Biochemist: What is the target, and where is the site?

Structural biologist: It is a DUF3055 family protein from Allobacillus. The site covers an exposed strand near the start of the chain, the adjoining sheet face and nearby loops. Everything said here about structure and binding is computed, not measured.

Biochemist: The target sequence, possibly a single domain, is: MSNVNMIKDETESTSVRYVSFSTEFRRYDFAFFESETIDDKVFILDLQSSHYTTVKKDELKSPKYYAHHFRVNEYEAEEIFEYLKENLK

The starting design, a 94-residue minibinder, is: DNDNVIEIEAEYDPEEGKYRARARYRGLEFDIVFFIMEDGRVRVIEVVVRDRRGRRVTFDISVNFAGDLEELLLFARGLVIILAVLFRIRLADN

How do they meet?

Structural biologist: The binder's fifth strand pairs with the target's strand from Lys8 to Thr14, and its helix lies across target Phe33, Phe43, Leu45 and Tyr52. Every swap is in the binder, and each mutant is made from and compared with the best design so far.

Biochemist: Take Arg55Glu. That strand arginine rests against target Lys8.

Structural biologist: The swap is predicted to be neutral, so it is not kept. Glu55 only grazes target Ile7 and Lys8. An opposite charge near the lysine apparently earns nothing without a salt bridge.

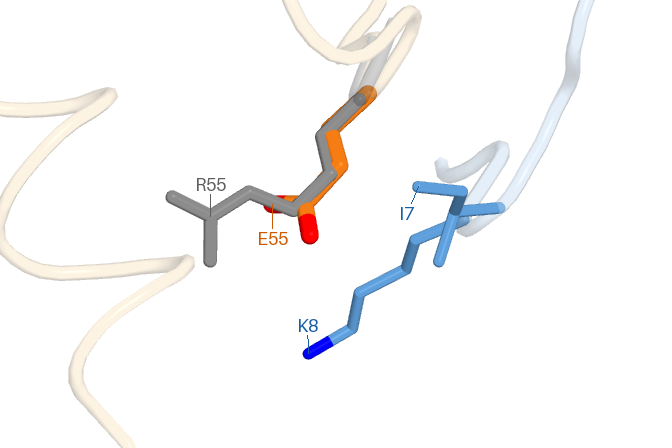
Arg55Glu beside target Ile7 and Lys8, with the old side chain gray, the new one orange and target residues blue. Here and below, any dashes link polar atoms that lie close in one sampled model; the text goes by what most predictions agree on, which may be fewer bonds.

Biochemist: What about Thr58Val+Arg77Lys? Thr58 pairs its backbone with target Glu10 and Glu12 and touches Thr11, while Arg77, on the helix, brushes target Ser50.

Structural biologist: It ranks worse, and no reliable binding pose emerges. Valine lacks threonine's hydroxyl and lysine offers fewer hydrogen bonds than arginine, but either could be responsible.

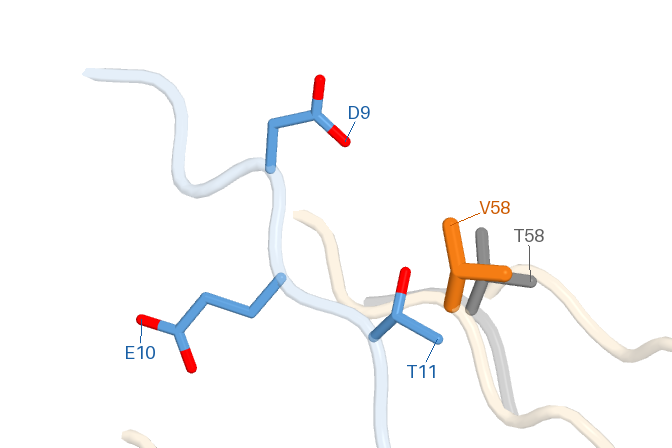
Thr58Val with target Asp9, Glu10 and Thr11.

Biochemist: And Thr58His alone, at that same paired position?

Structural biologist: It ranks about level and is set aside. His58 keeps the backbone pairing, contacts target Glu10 and Thr11, and hydrogen-bonds to target Asp9. Threonine seems replaceable here, though the added bond brings no advantage.

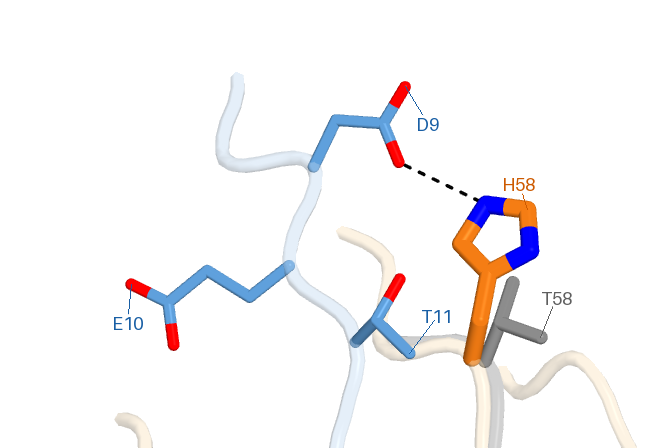
Thr58His with target Asp9, Glu10 and Thr11.

Biochemist: In Ile61Tyr+Ile89Val, the strand isoleucine lies against target Thr14 and the helix one against target Thr37.

Structural biologist: That is a large predicted loss, with no dependable pose. Tyrosine may crowd the strand junction, or valine may be too short to reach its partner.

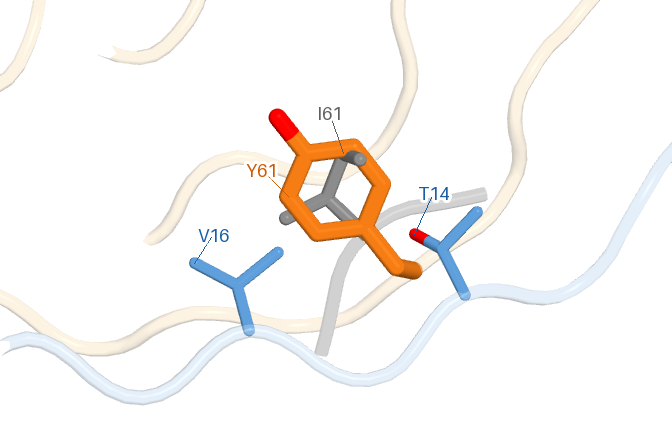
Ile61Tyr with target Thr14 and Val16.

Biochemist: Consider Arg56Tyr+Leu79Asn. Arg56 makes backbone bonds to target Lys8 and Glu10, and Leu79, on the helix, meets target Phe33.

Structural biologist: This mutant ranks far worse and cannot be placed with confidence. Burying polar asparagine against an aromatic ring could be costly, as could removing a positive charge beside an acidic strand.

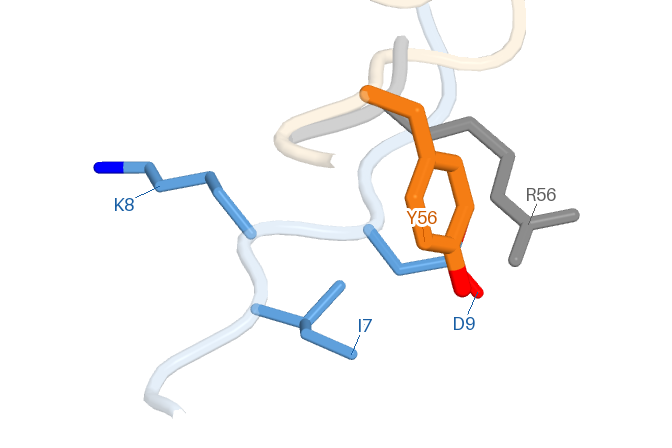
Arg56Tyr laid onto the earlier design's pose, with target Ile7, Lys8 and Asp9.

Biochemist: How does Ser62Thr+Leu91Ile fare? Ser62 skims target Thr14 and Val16, and Leu91 leans on target Lys8.

Structural biologist: The prediction is essentially unchanged, so the starting design stays. Thr62 forms backbone bonds with target Thr14 and Val16, while Ile91 has no lasting contact. A gain and a loss may be cancelling.

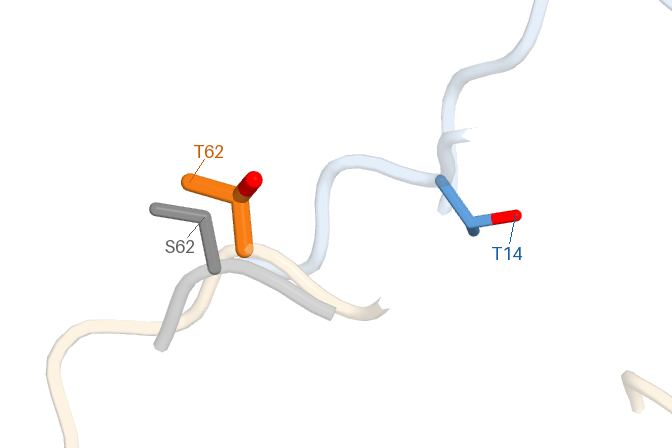
Ser62Thr with target Thr14.

Biochemist: Phe59Arg replaces a strand residue whose ring sits against target Glu12.

Structural biologist: It is predicted to weaken binding greatly, and the pose becomes uncertain. Arginine might seem a natural partner for glutamate, but the hydrophobic ring probably supports the packing around the paired strands in a way that a flexible, charged side chain cannot.

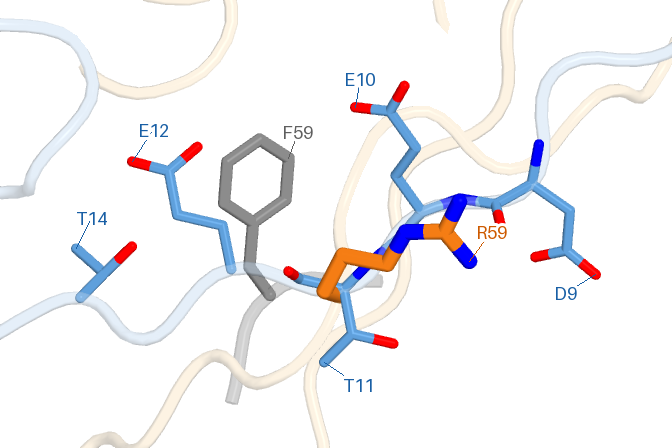
Phe59Arg laid onto the earlier design's pose, with target Asp9, Glu10, Thr11, Glu12 and Thr14.

Biochemist: What of Gly78Leu+Leu91Trp? Gly78, on the helix, just reaches target Phe33, Leu45 and Leu47, and Leu91 touches target Lys8.

Structural biologist: It is far inferior by the score, with no trustworthy pose. Glycine may let the helix approach the sheet more closely than leucine allows, though the bulky tryptophan could also be at fault.

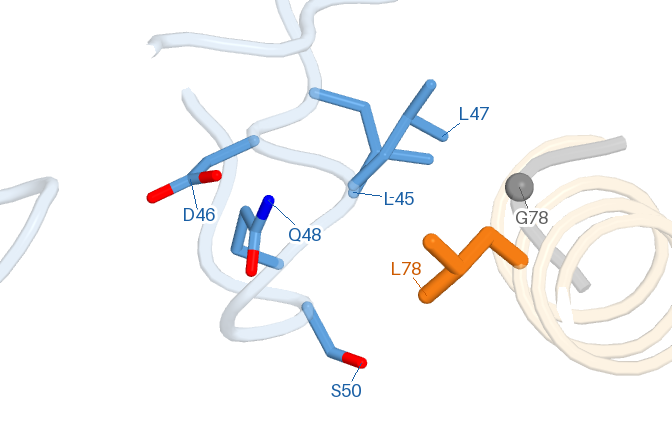
Gly78Leu with target Leu45, Asp46, Leu47, Gln48 and Ser50.

Biochemist: Then there is Asp60Glu+Ser62Thr. Asp60 pairs its backbone with target Glu12 and Thr14, and Ser62 lightly touches target Thr14 and Val16.

Structural biologist: This ranks better and becomes the best design so far. Glu60 keeps the pairing and reaches target Thr11, while Thr62 again bonds to the backbone of target Thr14 and Val16. Binder Ile61 gains contact with target Val16, and binder Val85 loses target Tyr52. Both new residues favor strands more than the old ones, which may steady the longer pairing, but neither is tested alone.

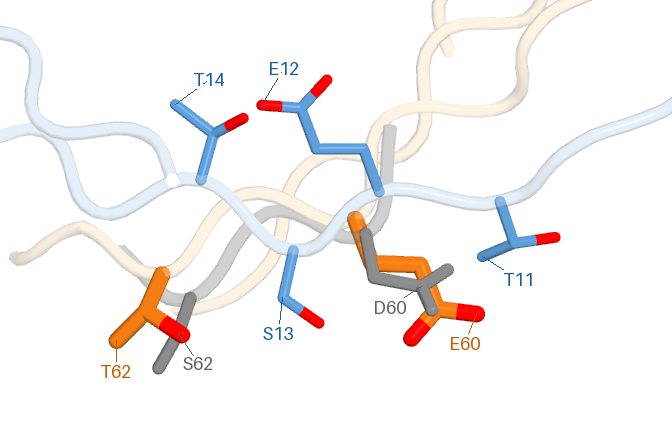
Asp60Glu and Ser62Thr with target Thr11, Glu12, Ser13 and Thr14.

Biochemist: On that background, what does Val63Thr+Ile82Val do? Val63, in the loop after the strand, touches target Val16. Ile82, on the helix, contacts target Phe33, Phe43, Leu45 and Tyr52.

Structural biologist: It gives a large predicted gain, and both swaps carry forward. Thr63 still touches target Val16 and now hydrogen-bonds to its backbone, while binder Asn64 bonds to the backbone of target Tyr18. Val82 keeps its partners except Tyr52, and binder Leu86 loosens from target Ser35 and Phe43. The loop may be better anchored, the helix better seated, or both.

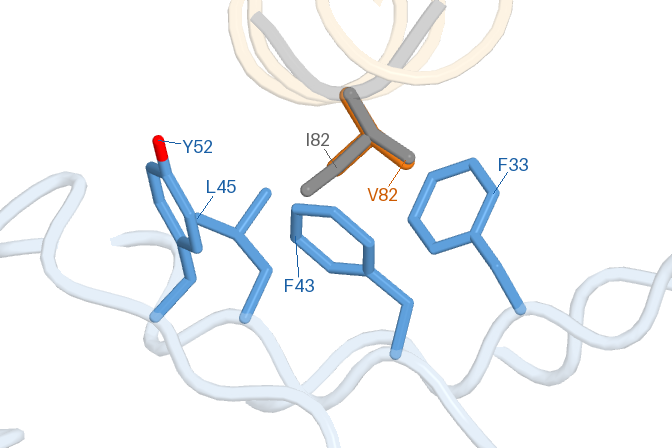
Ile82Val with target Phe33, Phe43, Leu45 and Tyr52.

Biochemist: In Asn64Leu+Ile89Leu, Asn64 holds that bond to target Tyr18, and Ile89 rests on target Thr37.

Structural biologist: The pair is predicted to be strongly deleterious. Leu64 loses the bond and merely brushes target Val16, Leu89 only skims target Thr37 and Ile38, and binder Ile81 leaves target Ser50. Leucine's side chain cannot hydrogen-bond, but the looser helix may matter too.

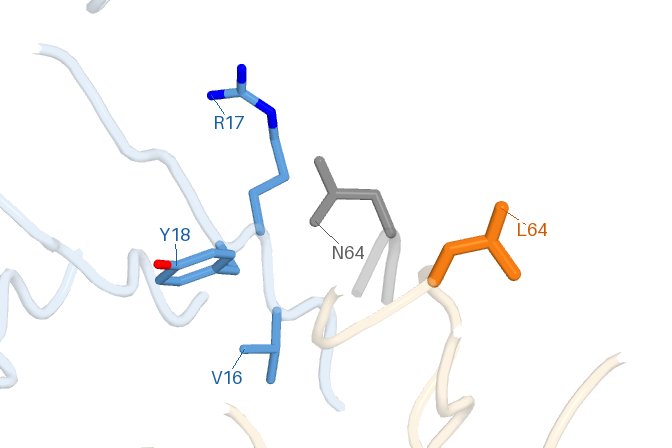
Asn64Leu with target Val16, Arg17 and Tyr18.

Biochemist: How about Phe75Met, where the helix meets target Val16 and Tyr18?

Structural biologist: It is inferior by the score. Met75 touches the same partners, though binder Ile61 gains target Thr14 and Ser15, and binder Arg77 loses a hydrogen bond it now makes to target Ser50. A rigid, flat ring probably fills this spot better than a flexible chain.

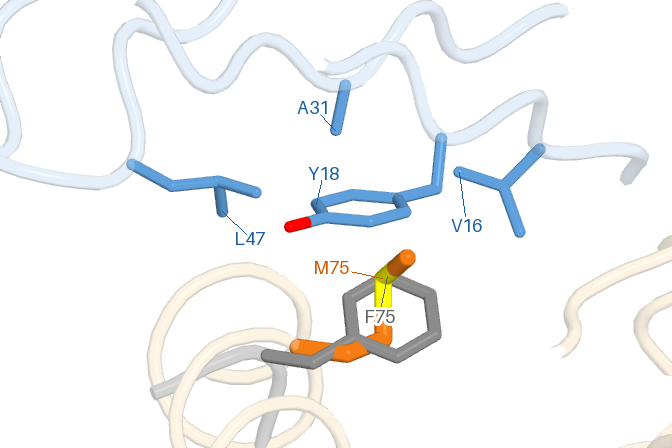
Phe75Met with target Val16, Tyr18, Ala31 and Leu47.

Biochemist: Take Glu60Lys+Arg77Leu. Glu60 touches target Thr11 and pairs with Glu12 and Thr14, and Arg77 has that bond to target Ser50.

Structural biologist: It ranks far worse, and the prediction settles on no clear pose. One swap reverses a charge and the other removes a hydrogen-bond donor, and their effects cannot be separated.

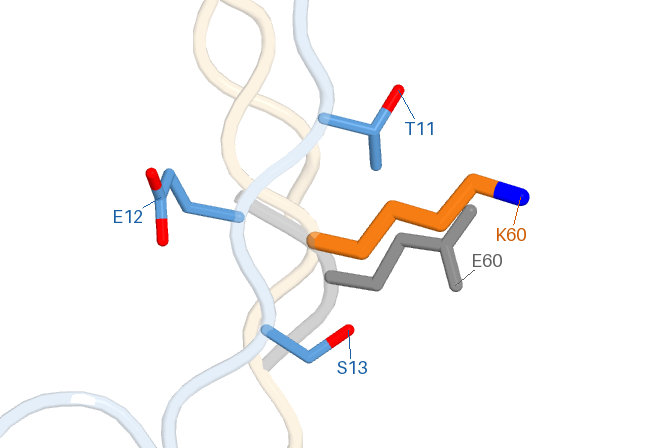
Glu60Lys with target Thr11, Glu12 and Ser13.

Biochemist: Leu74Lys+Gly78Ser alters neighboring helix turns. Leu74 lies against target Leu47, and Gly78 grazes target Phe33, Leu45 and Leu47.

Structural biologist: The result is a large predicted loss. Lys74 makes no stable contact, Ser78 only brushes target Leu45 and Leu47, and binder Arg77 and Ile81 both lose target Ser50. Polar groups probably suit this greasy patch poorly.

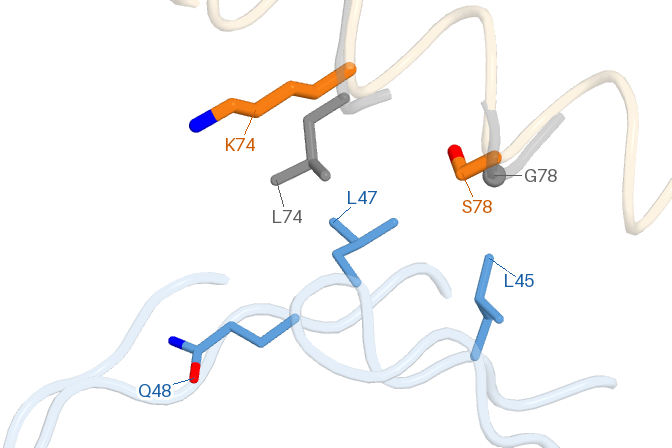
Gly78Ser and Leu74Lys with target Leu45, Leu47 and Gln48.

Biochemist: And Asn64Pro+Arg77Lys? The old residues hydrogen-bond to target Tyr18 and Ser50, respectively.

Structural biologist: Together they are predicted to weaken binding considerably. Both bonds disappear, with Pro64 just touching target Val16 and Lys77 skimming target Leu47 and Ser50. Each mutant that replaces Asn64 loses the Tyr18 bond, which suggests it matters, although both carry another swap.

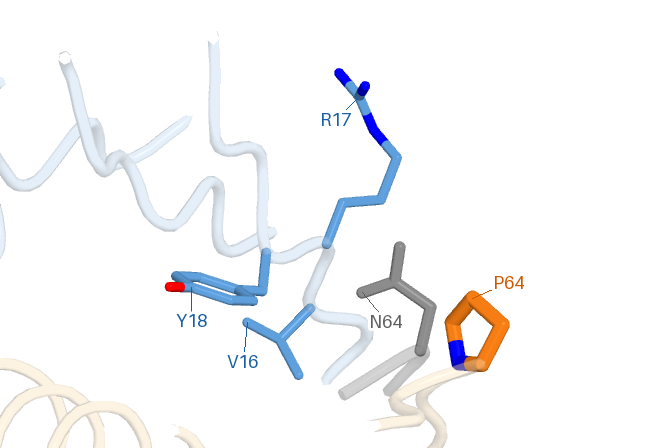
Asn64Pro with target Val16, Arg17 and Tyr18.

Biochemist: What happens with Gly54Asn+Leu86Ser? Gly54, on the strand, lightly touches target Ile7 and Lys8, as Leu86, on the helix, does target Ser35, Thr37 and Ile38.

Structural biologist: It ranks far worse. Asn54 brushes target Met6, Ile7 and Lys8, Ser86 brushes target Ser35 and Thr37, and binder Leu79 gains target Val16. These small shifts do not explain the drop. The binder's own fold might need glycine's flexibility or leucine's bulk.

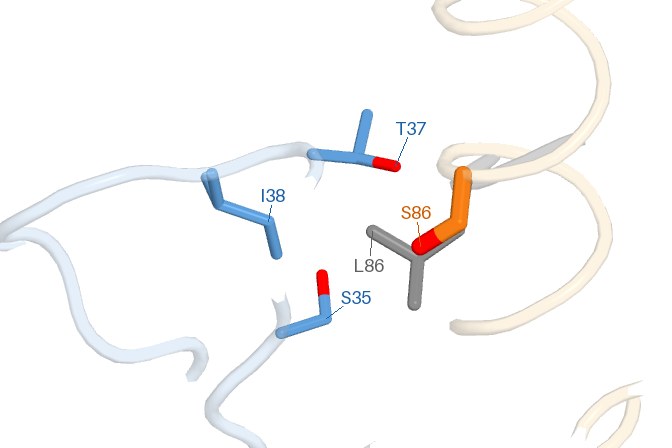
Leu86Ser with target Ser35, Thr37 and Ile38.

Biochemist: Tyr19Phe is on the binder's second strand, where the tyrosine has no regular contact with the target.

Structural biologist: It is predicted to be beneficial, making this the best design so far. Phe19 stays clear of the target too, and binder Arg77 loses its bond to target Ser50, so that bond looks dispensable. The contacts do not account for the gain, though dropping the hydroxyl may improve internal packing.

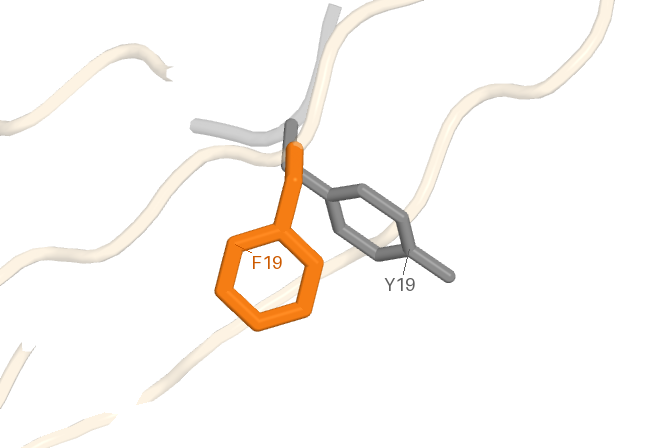
Tyr19Phe, with no target residue close enough to be drawn.

Biochemist: Consider Thr58Leu+Val82Met. Thr58 pairs with target Glu10 and Glu12, and Val82 sits against target Phe33, Phe43 and Leu45.

Structural biologist: This mutant is far inferior by the score. Met82 adds target Val16 and Ala31, but Leu58 pairs only with target Glu12. Binder Val57 picks up target Thr11, while binder Arg55 loses target Lys8 and binder Arg56 loses its backbone bonds. Either swap could be peeling that end of the strand away, which extra packing apparently cannot offset.

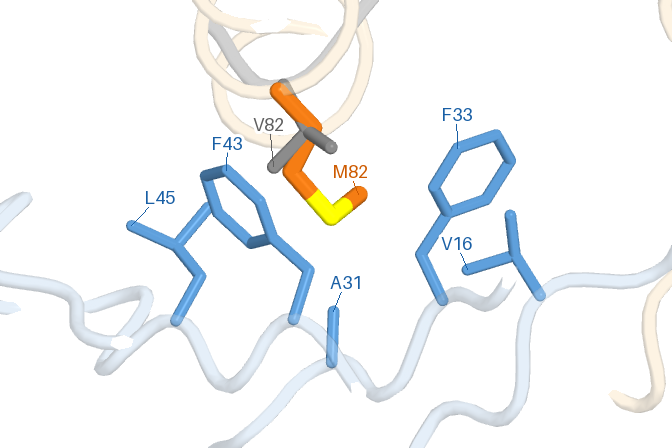
Val82Met with target Val16, Ala31, Phe33, Phe43 and Leu45.

Biochemist: What about Asp3Glu, in a loop with no persistent target contact?

Structural biologist: It is predicted to be neutral and is not kept. Glu3 also stays off the target, as might be expected when the charge is the same and the side chain only a little longer.

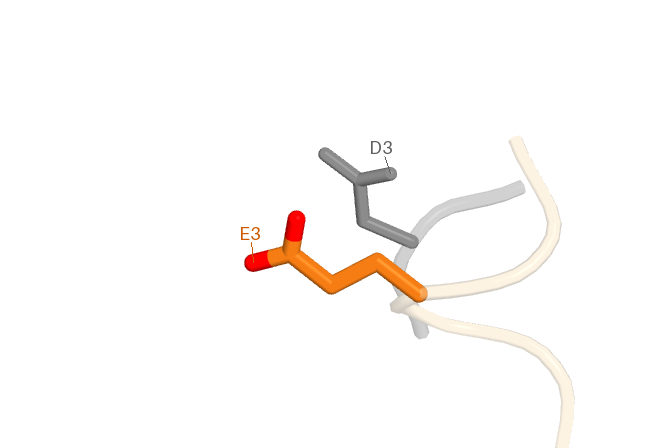
Asp3Glu, with no target residue close enough to be drawn.

Biochemist: Which design comes out best overall?

Structural biologist: The one carrying Tyr19Phe+Asp60Glu+Ser62Thr+Val63Thr+Ile82Val. It ranks far better than the start, and its interface is predicted with confidence. Its sequence is: DNDNVIEIEAEYDPEEGKFRARARYRGLEFDIVFFIMEDGRVRVIEVVVRDRRGRRVTFEITTNFAGDLEELLLFARGLVIVLAVLFRIRLADN

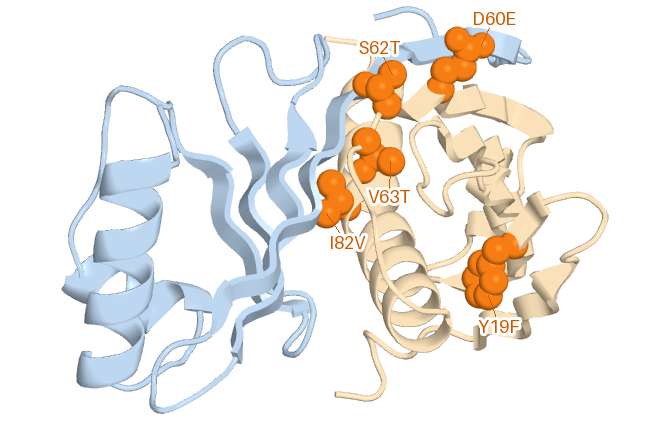
The whole final complex, with the target pale blue, the binder pale orange and the side chains that differ from the start as orange spheres.

Biochemist: So what does this target want from a binder?

Structural biologist: The predictions favor an extended strand pairing, with binder Arg56, Thr58, Glu60 and Thr62 bonding to the target backbone from Lys8 to Val16. Between them sit hydrophobic Phe59 and Ile61, and beyond them small polar residues, Thr63 and Asn64, bond to the backbone of target Val16 and Tyr18.

On the helix, they favor a close hydrophobic fit: aromatic Phe75 against target Val16 and Tyr18, Leu74 against target Leu47, Leu79 against target Phe33, and compact Val82 against target Phe33, Phe43 and Leu45, with glycine at binder position 78. Binder Ile81, Val85 and Ile89 extend that face. Around it, binder Arg56 forms a salt bridge with target Asp9, binder Arg90 with target Glu10 and Glu12, and binder Glu71 with target Arg27.

The predictions disfavor arginine at binder position 59 and methionine at 75. Less certainly, since those swaps come in pairs, they argue against polar residues on the helix's hydrophobic face, extra bulk at binder positions 61, 78 and 82, and replacing Asn64. Added contacts are no sure gain, especially when the strand pairing frays.